# Side-chain requirements of a minibinder against a Frankiaceae monooxygenase

The target was an antibiotic biosynthesis monooxygenase from Frankiaceae, possibly a single domain of the protein. Its binding site was a largely helical surface, with a hydrophobic patch bordered by charged residues.

Target sequence: MVVVTRLRVPPGDAGTFRERAERALAVLAGERGYRWARLGRAVDDPELWMITSEWDGVGAWRRALSAFDVRMELTPLMAYAVDEPGAFEVLLAHDAAGGPARRGGSDLAADAATAAPGGGPSR

Starting binder, 88 residues: MEEEEKEKDKLLRDFLIFSLEAMKKDPKAWERVAKFLGFMEIESENLKFVMRGEKMEIEFKDKGKKIIANNSEEVLERLDEIEEELES

Predicted structure:
Amino acid sequence: MVVVTRLRVPPGDAGTFRERAERALAVLAGERGYRWARLGRAVDDPELWMITSEWDGVGAWRRALSAFDVRMELTPLMAYAVDEPGAFEVLLAHDAAGGPARRGGSDLAADAATAAPGGGPSR
Amino acid sequence: MEEEEKEKDKLLRDFLIFSLEAMKKDPKAWERVAKFLGFMEIESENLKFVMRGEKMEIEFKDKGKKIIANNSEEVLERLDEIEEELES
């Protein structure tokens, strides 16, 4: 599954935001089921940023969001987030160099779209 | 003092300061944080933080002080007070 979060960050906040986003990606990389992440900035809009990541499944993403370090480092960035859905199941993936296409099925629980960060870490 | 509790206290303070500073530039920032976070209860050596929806409770245990804000508007109204307590 893929998570896509777009964020609107004022130019005066860009340095602090980037520093914190880099820390957040580092803690995400320590979580089970992590595949990759990207921190990006729109080529034509200096205030629009993007954090995207891929996970083994919604369960892995939800567990990562429950980790204390992830909640502390990632949650404050959401202060800048565009209000839109960010968690996507991957139904089809193609890789560079002509690798085989990968198809995913849905394994979402009925409440997954509404409960993604709602579980709070117990520690 | 355990290293783990000292780090937890630092991370919680950093989380709060960053989130509150974002509110100075966008009053709705707390609502977005709250929507993402949902429910959280964290206790460190010197702080207890509880968040349920937009309602927030912070106890400064080393000072015997508790601040309660019922929504994002109340967080904004008490923003300077909260930051003062976090920095001292």
């Amino acid at each position: 599954m893929v998570v896509v979060t777009r964020l609107r960050v004022p130019p005066g906040d860009a340095g602090t935001f980037r520093e914190r986003a880099e820390r957040a990606l580092a803690v995400l990389a320590g979580e089970r089921g992590y595949r990759w992440a990207r921190l990006g900035r729109a080529v034509d809009d200096p205030e629009l940023w993007m954090i995207t990541s891929e996970w083994d499944g919604v369960g892995a993403w939800r567990r990562a969001l429950s980790a204390f370090d992830v909640r502390m480092e990632l949650t404050p960035l959401m202060a800048y987030a565009v209000d839109e859905p960010g968690a996507f199941e991957v139904l089809l993936a193609h890789d560079a160099a002509g690798g085989p296409a990968r198809r995913g099925g849905s394994d979402l629980a009925a409440d997954a779209a509404t409960a993604a960060p709602g579980g709070g870490p117990s520690r | 003092m355990e290293e783990e509790e000292k780090e937890k206290d630092k991370l919680l303070r950093d989380f709060l300061i960053f989130s509150l500073e974002a509110m100075k530039k966008d009053p709705k920032a707390w609502e977005r944080v709250a929507k993402f976070l949902g429910f959280m209860e964290i206790e460190s050596e010197n702080l207890k933080f509880v968040m349920r929806g937009e309602k927030m409770e912070i106890e400064f245990k080393d000072k015997g002080k508790k601040i309660i804000a019922n929504n994002s508007e109340e967080v904004l109204e008490r923003l300077d007070e909260i930051e003062e307590e976090l920095e001292s």

The binder's first helix lay against target Phe68, Met72, Pro76 and Tyr80, its second helix covered target Leu74, Thr75, Met78 and Ala79, and the following strand ran beside target Arg71. All structures and effects on binding described here were computed, not measured. Each mutation was made in the working design, the best sequence up to that point, and compared with it.

## 1. F15R

Put simply, F15R was predicted to make the binder hold the target far less tightly. Phe15, in the binder's first helix, had rested on target Met72, Thr75 and Pro76, whereas the arginine variant could not be placed reliably. A charge was probably ill suited to this mostly nonpolar patch, and the starting sequence remained the working design.

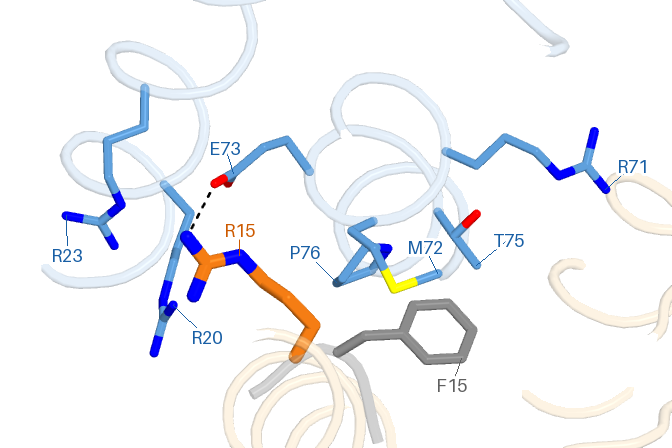
F15R near target Met72, Thr75 and Pro76, with the old side chain in gray, the new one in orange and target residues in blue. Dashes in these pictures mark polar contacts in a single prediction; the discussion ignores those that don't recur across predictions.

## 2. F39Y

For the F39Y variant, binding was expected to be on par with the working design's. Both residues hydrogen-bonded to target Arg71 through the backbone of the binder's strand, an interaction that needs no ring hydroxyl. Phenylalanine was retained.

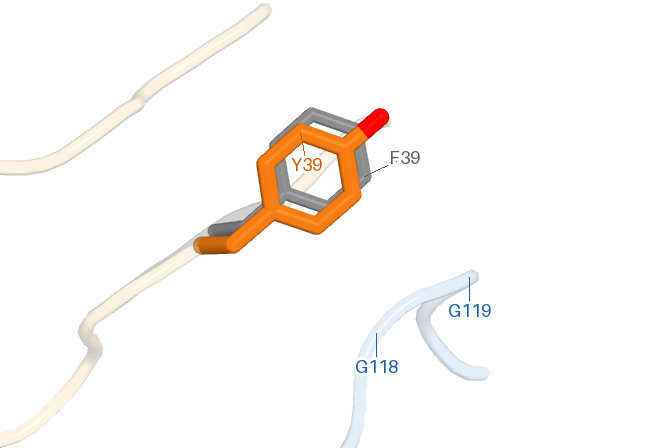
F39Y beside target Gly118 and Gly119.

## 3. E2S

E2S probably made no difference to modelled binding. At the beginning of the binder's first helix, neither glutamate nor serine had lasting contact with the target, and the mutation was not kept.

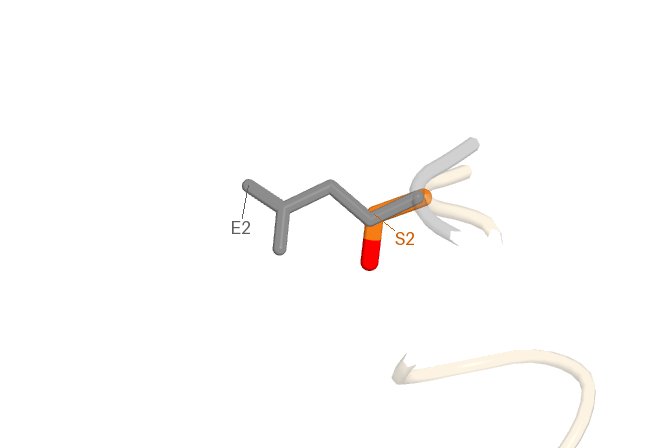
E2S, with no target residue close enough to be drawn.

## 4. S19A

The S19A variant was computed to bind much like the working design. Ser19 in the binder's first helix only grazed target Pro76, and alanine made no consistent contact. The hydroxyl apparently contributed little, and the working design stayed as it was.

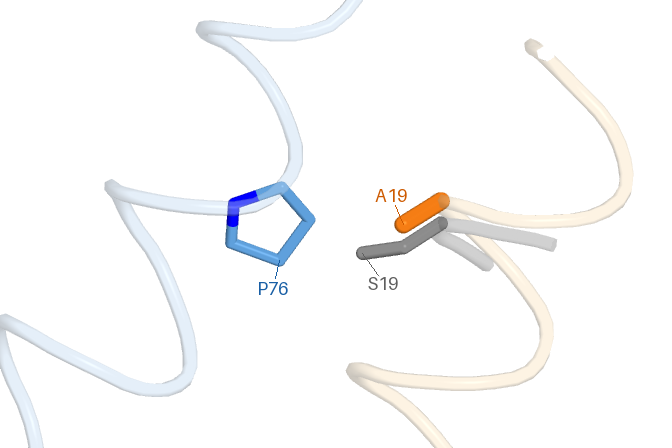
S19A beside target Pro76.

## 5. K35N

For the K35N variant, predicted binding persisted essentially unchanged. Lys35 in the binder's second helix had formed a salt bridge with target Asp83, which asparagine lost. Ion pairs often yield little net benefit where water competes for both charges, which may have applied here. Lysine stayed.

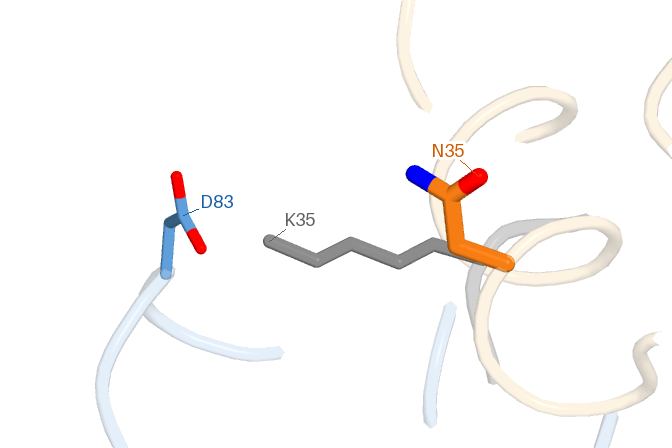
K35N beside target Asp83.

## 6. E4W

E4W left the binder sticking about as tightly as before in the prediction. Glu4 in the binder's first helix had no regular partner, while tryptophan reached target Phe68. This additional aromatic packing brought no evident advantage and was not carried forward.

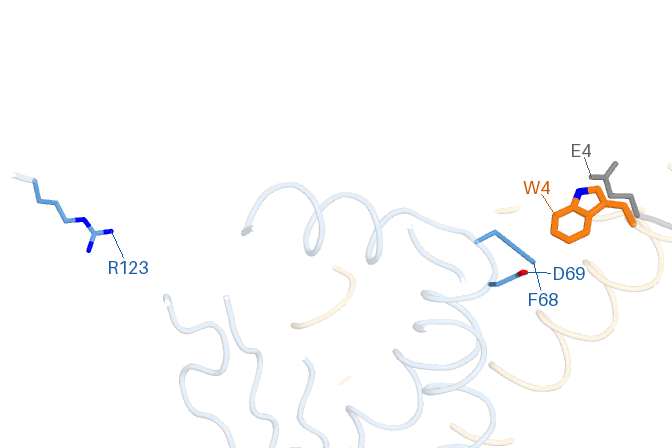
E4W near target Phe68, Asp69 and Arg123.

## 7. F18G

For the F18G variant, binding was expected to be stronger than the working design's. Phe18 in the binder's first helix had packed against target Thr16, Arg20, Pro76, Leu77 and Tyr80, whereas glycine only brushed Arg20 and Pro76. Elsewhere, binder Lys25 shifted its packing from target Asp13 to Pro10, binder Val33 gained contact with target Thr75, and binder Phe39 lost its hydrogen bond to target Arg71.

The contacts alone did not explain the gain, although removing a bulky ring may have let the helix settle more comfortably. F18G entered the working design.

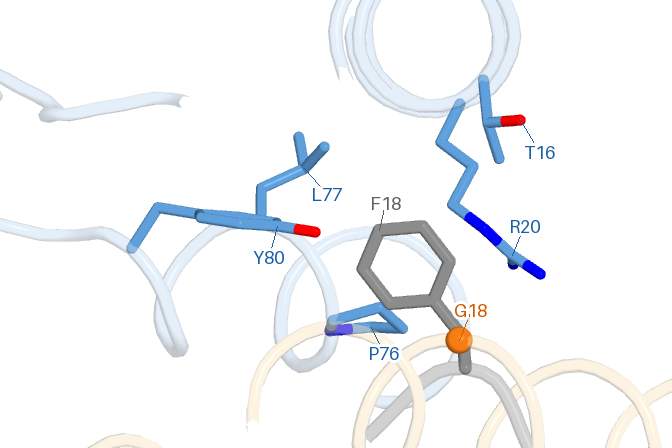
F18G among target Thr16, Arg20, Pro76, Leu77 and Tyr80.

## 8. F36M

F36M was predicted to impair binding severely. Phe36 in the binder's second helix had nestled among target Leu65, Leu74, Thr75 and Met78, and with methionine no dependable complex emerged. Hydrophobicity alone therefore seemed insufficient, perhaps because a flexible chain could not fill the space as a broad, rigid ring did. Phenylalanine was kept.

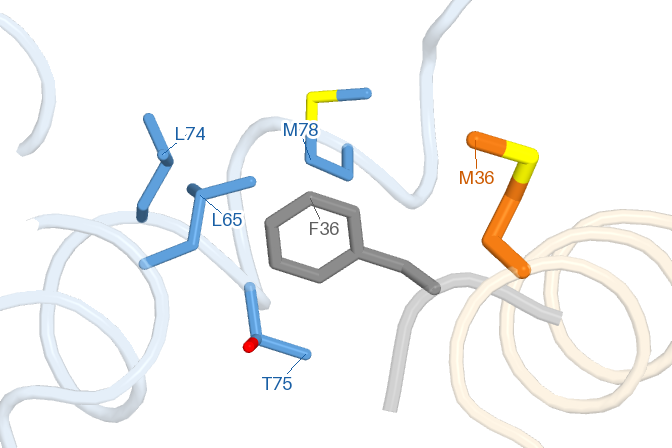
F36M laid onto the earlier design's pose, among target Leu65, Leu74, Thr75 and Met78.

## 9. V33S

The V33S variant was modelled as a far weaker binder than the working design. Val33 in the binder's second helix had contacted target Thr75 and Ala79, while serine left the binding arrangement uncertain. A smaller, polar side chain presumably could not replace that nonpolar packing, so valine remained.

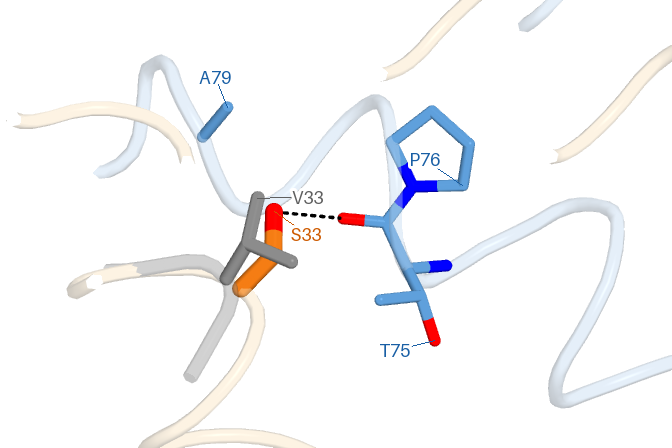
V33S near target Thr75, Pro76 and Ala79.

## 10. L37A

For the L37A variant, predicted binding improved greatly. In the working design, Leu37 of the binder's second helix leaned on target Thr75. Alanine gave up that contact and made a backbone hydrogen bond to target Arg71, and binder Phe39 recovered its own bond to that arginine. Packing was lost between binder Val33 and target Thr75, and between binder Met40 and target Met72.

The shorter side chain plausibly let the backbone approach Arg71 more favorably. L37A joined F18G in the working design.

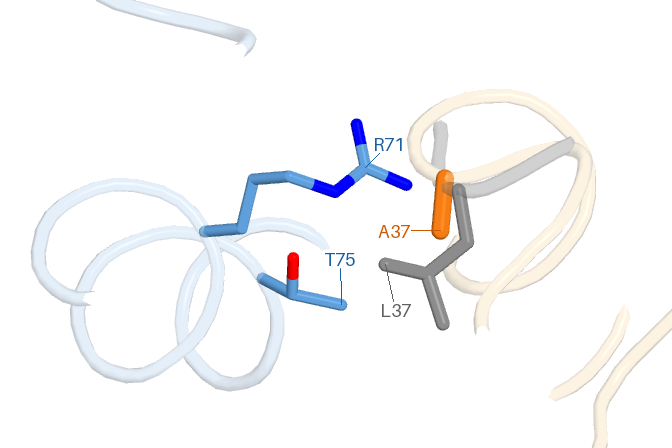
L37A beside target Arg71 and Thr75.

## 11. V33A

In short, V33A was predicted to loosen the binder's grip considerably. Alanine still touched target Ala79, as valine had, and binder Ala29 gained contact there too, while binder Leu11 lost target Phe68. These modest shifts hardly accounted for so large a penalty, but together with V33S the result suggested that valine's bulk mattered. The mutation was discarded.

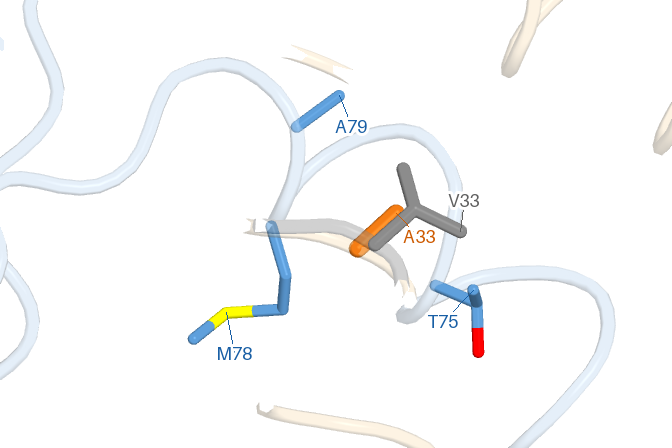
V33A near target Thr75, Met78 and Ala79.

## 12. E21H

For the E21H variant, expected binding roughly matched the working design's. Glu21 in the binder's first helix lay near the similarly charged target Asp13, and histidine replaced this pairing with a hydrogen bond. Binder Asp14 also ceased to sit close to target Glu73. Although both changes looked favorable, neither translated into a clear gain, and glutamate stayed.

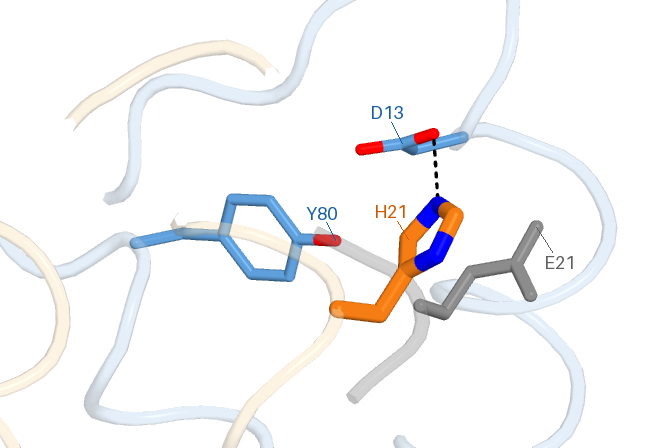
E21H near target Asp13 and Tyr80.

## 13. G18E

G18E probably impaired binding, as modelled. Where glycine had scarcely met the target, glutamate packed against target Arg20 and Pro76 and formed salt bridges with Arg20 and Arg23, but also approached the negative Glu73. Binder Asp14 lost its bridges to both arginines, although binder Glu21 gained one to Arg20, and target Met72 exchanged binder Leu11 for Met40.

The new carboxylate thus appeared to displace an existing partner of the arginines. Since phenylalanine had also fared worse than glycine, space here may have been limited. Glycine was retained.

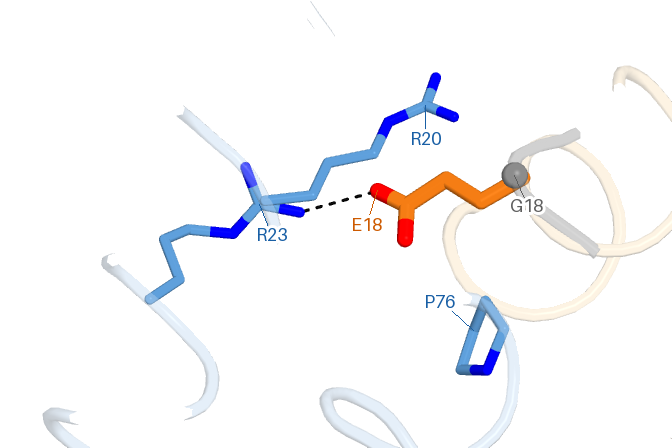
G18E near target Arg20, Arg23 and Pro76.

## 14. D14K

The D14K variant was computed to be a weaker binder than the working design. Asp14 in the binder's first helix had made salt bridges with target Arg20 and Arg23, plus a backbone hydrogen bond to Arg20. Lysine lost these and placed a positive charge near Arg23, probably turning attraction into repulsion. Aspartate was kept.

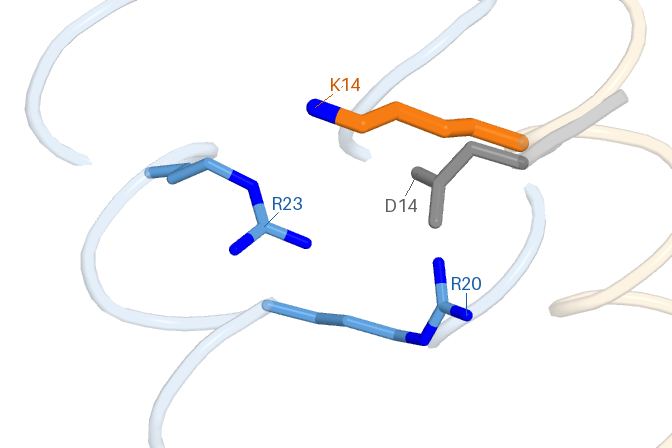
D14K beside target Arg20 and Arg23.

## 15. A22P

For the A22P variant, binding to the target was predicted to improve. Ala22 in the binder's first helix had touched target Tyr80, and proline extended this contact to Ala79. Binder Glu21 also no longer lay close to target Asp13. Proline usually strains a helix, but broader nonpolar packing and reduced repulsion may have outweighed that cost. A22P was added to the working design.

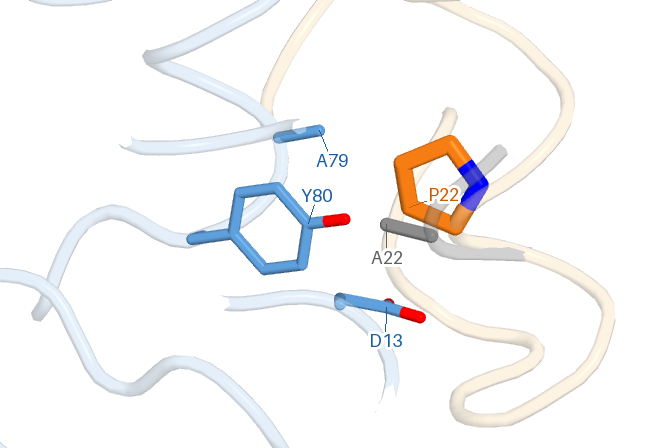
A22P near target Asp13, Ala79 and Tyr80.

## 16. L11I

Put simply, L11I left the binder's predicted hold about as it was. Both isomers packed from the first helix onto target Phe68 and Met72, and binder Met40 regained contact with Met72. This patch seemed tolerant of either branching pattern, and leucine remained.

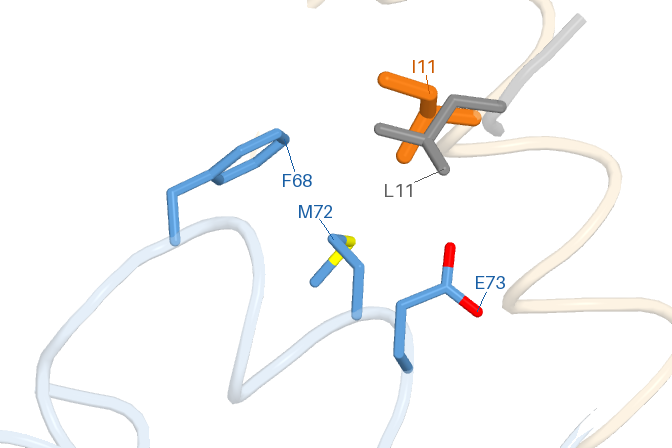
L11I near target Phe68, Met72 and Glu73.

## 17. A37P

For the A37P variant, binding was expected to be far weaker than the working design's. Proline pressed on target Thr75 and lost alanine's backbone hydrogen bond to target Arg71, while binder Leu11 lost target Met72. Like leucine, proline may have hindered the backbone's approach, and its ring could also have distorted the second helix. Alanine was retained.

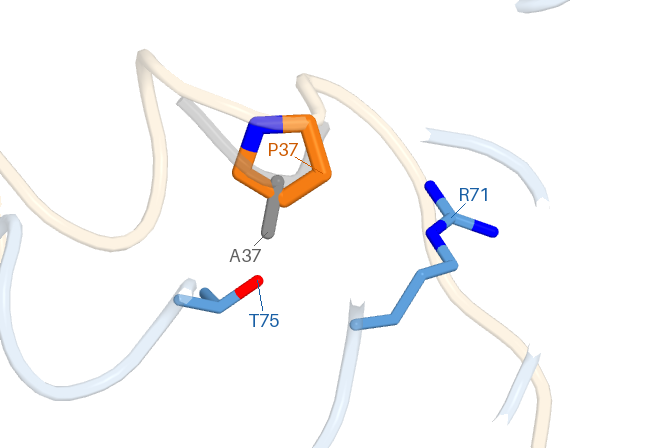
A37P beside target Arg71 and Thr75.

## The final design and the target's preferences

The best design overall was F18G/A22P/L37A, predicted to bind far better than the starting sequence, with a confidently modelled interface.

Final sequence: MEEEEKEKDKLLRDFLIGSLEPMKKDPKAWERVAKFAGFMEIESENLKFVMRGEKMEIEFKDKGKKIIANNSEEVLERLDEIEEELES

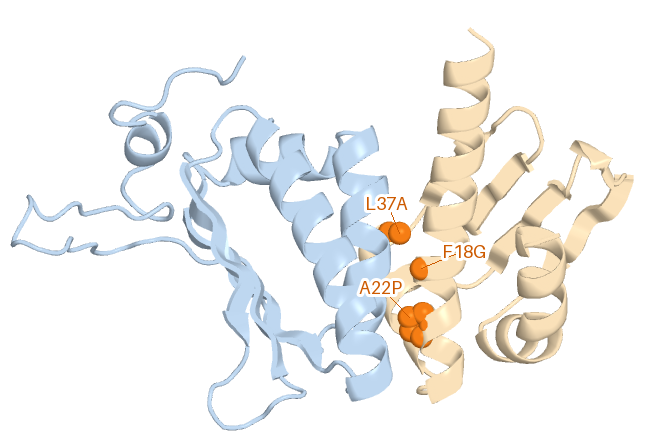
The whole final complex, with the target in pale blue, the binder in pale orange and the side chains that differ from the start as orange spheres.

The predictions favored a nonpolar core, with binder Phe15 on target Met72, Thr75 and Pro76, binder Phe36 among target Leu65, Leu74, Thr75 and Met78, and binder Val33 against target Ala79. Leucine or isoleucine at binder position 11 served about equally against target Phe68 and Met72, and proline at binder position 22 suited target Ala79 and Tyr80.

Around this core, they favored small residues: glycine at binder position 18 and alanine at 37, where the backbone could bond to target Arg71. Binder Asp14 supplied the preferred negative charge opposite target Arg20 and Arg23, while the substitutions tried at binder positions 2, 4, 19, 21, 35 and 39 mattered little. In the binder, the predictions argued against a positive charge at 14 or 15, shrinking Val33, replacing the ring of Phe36 with methionine, and placing larger side chains at 18 or 37, even when these added contacts.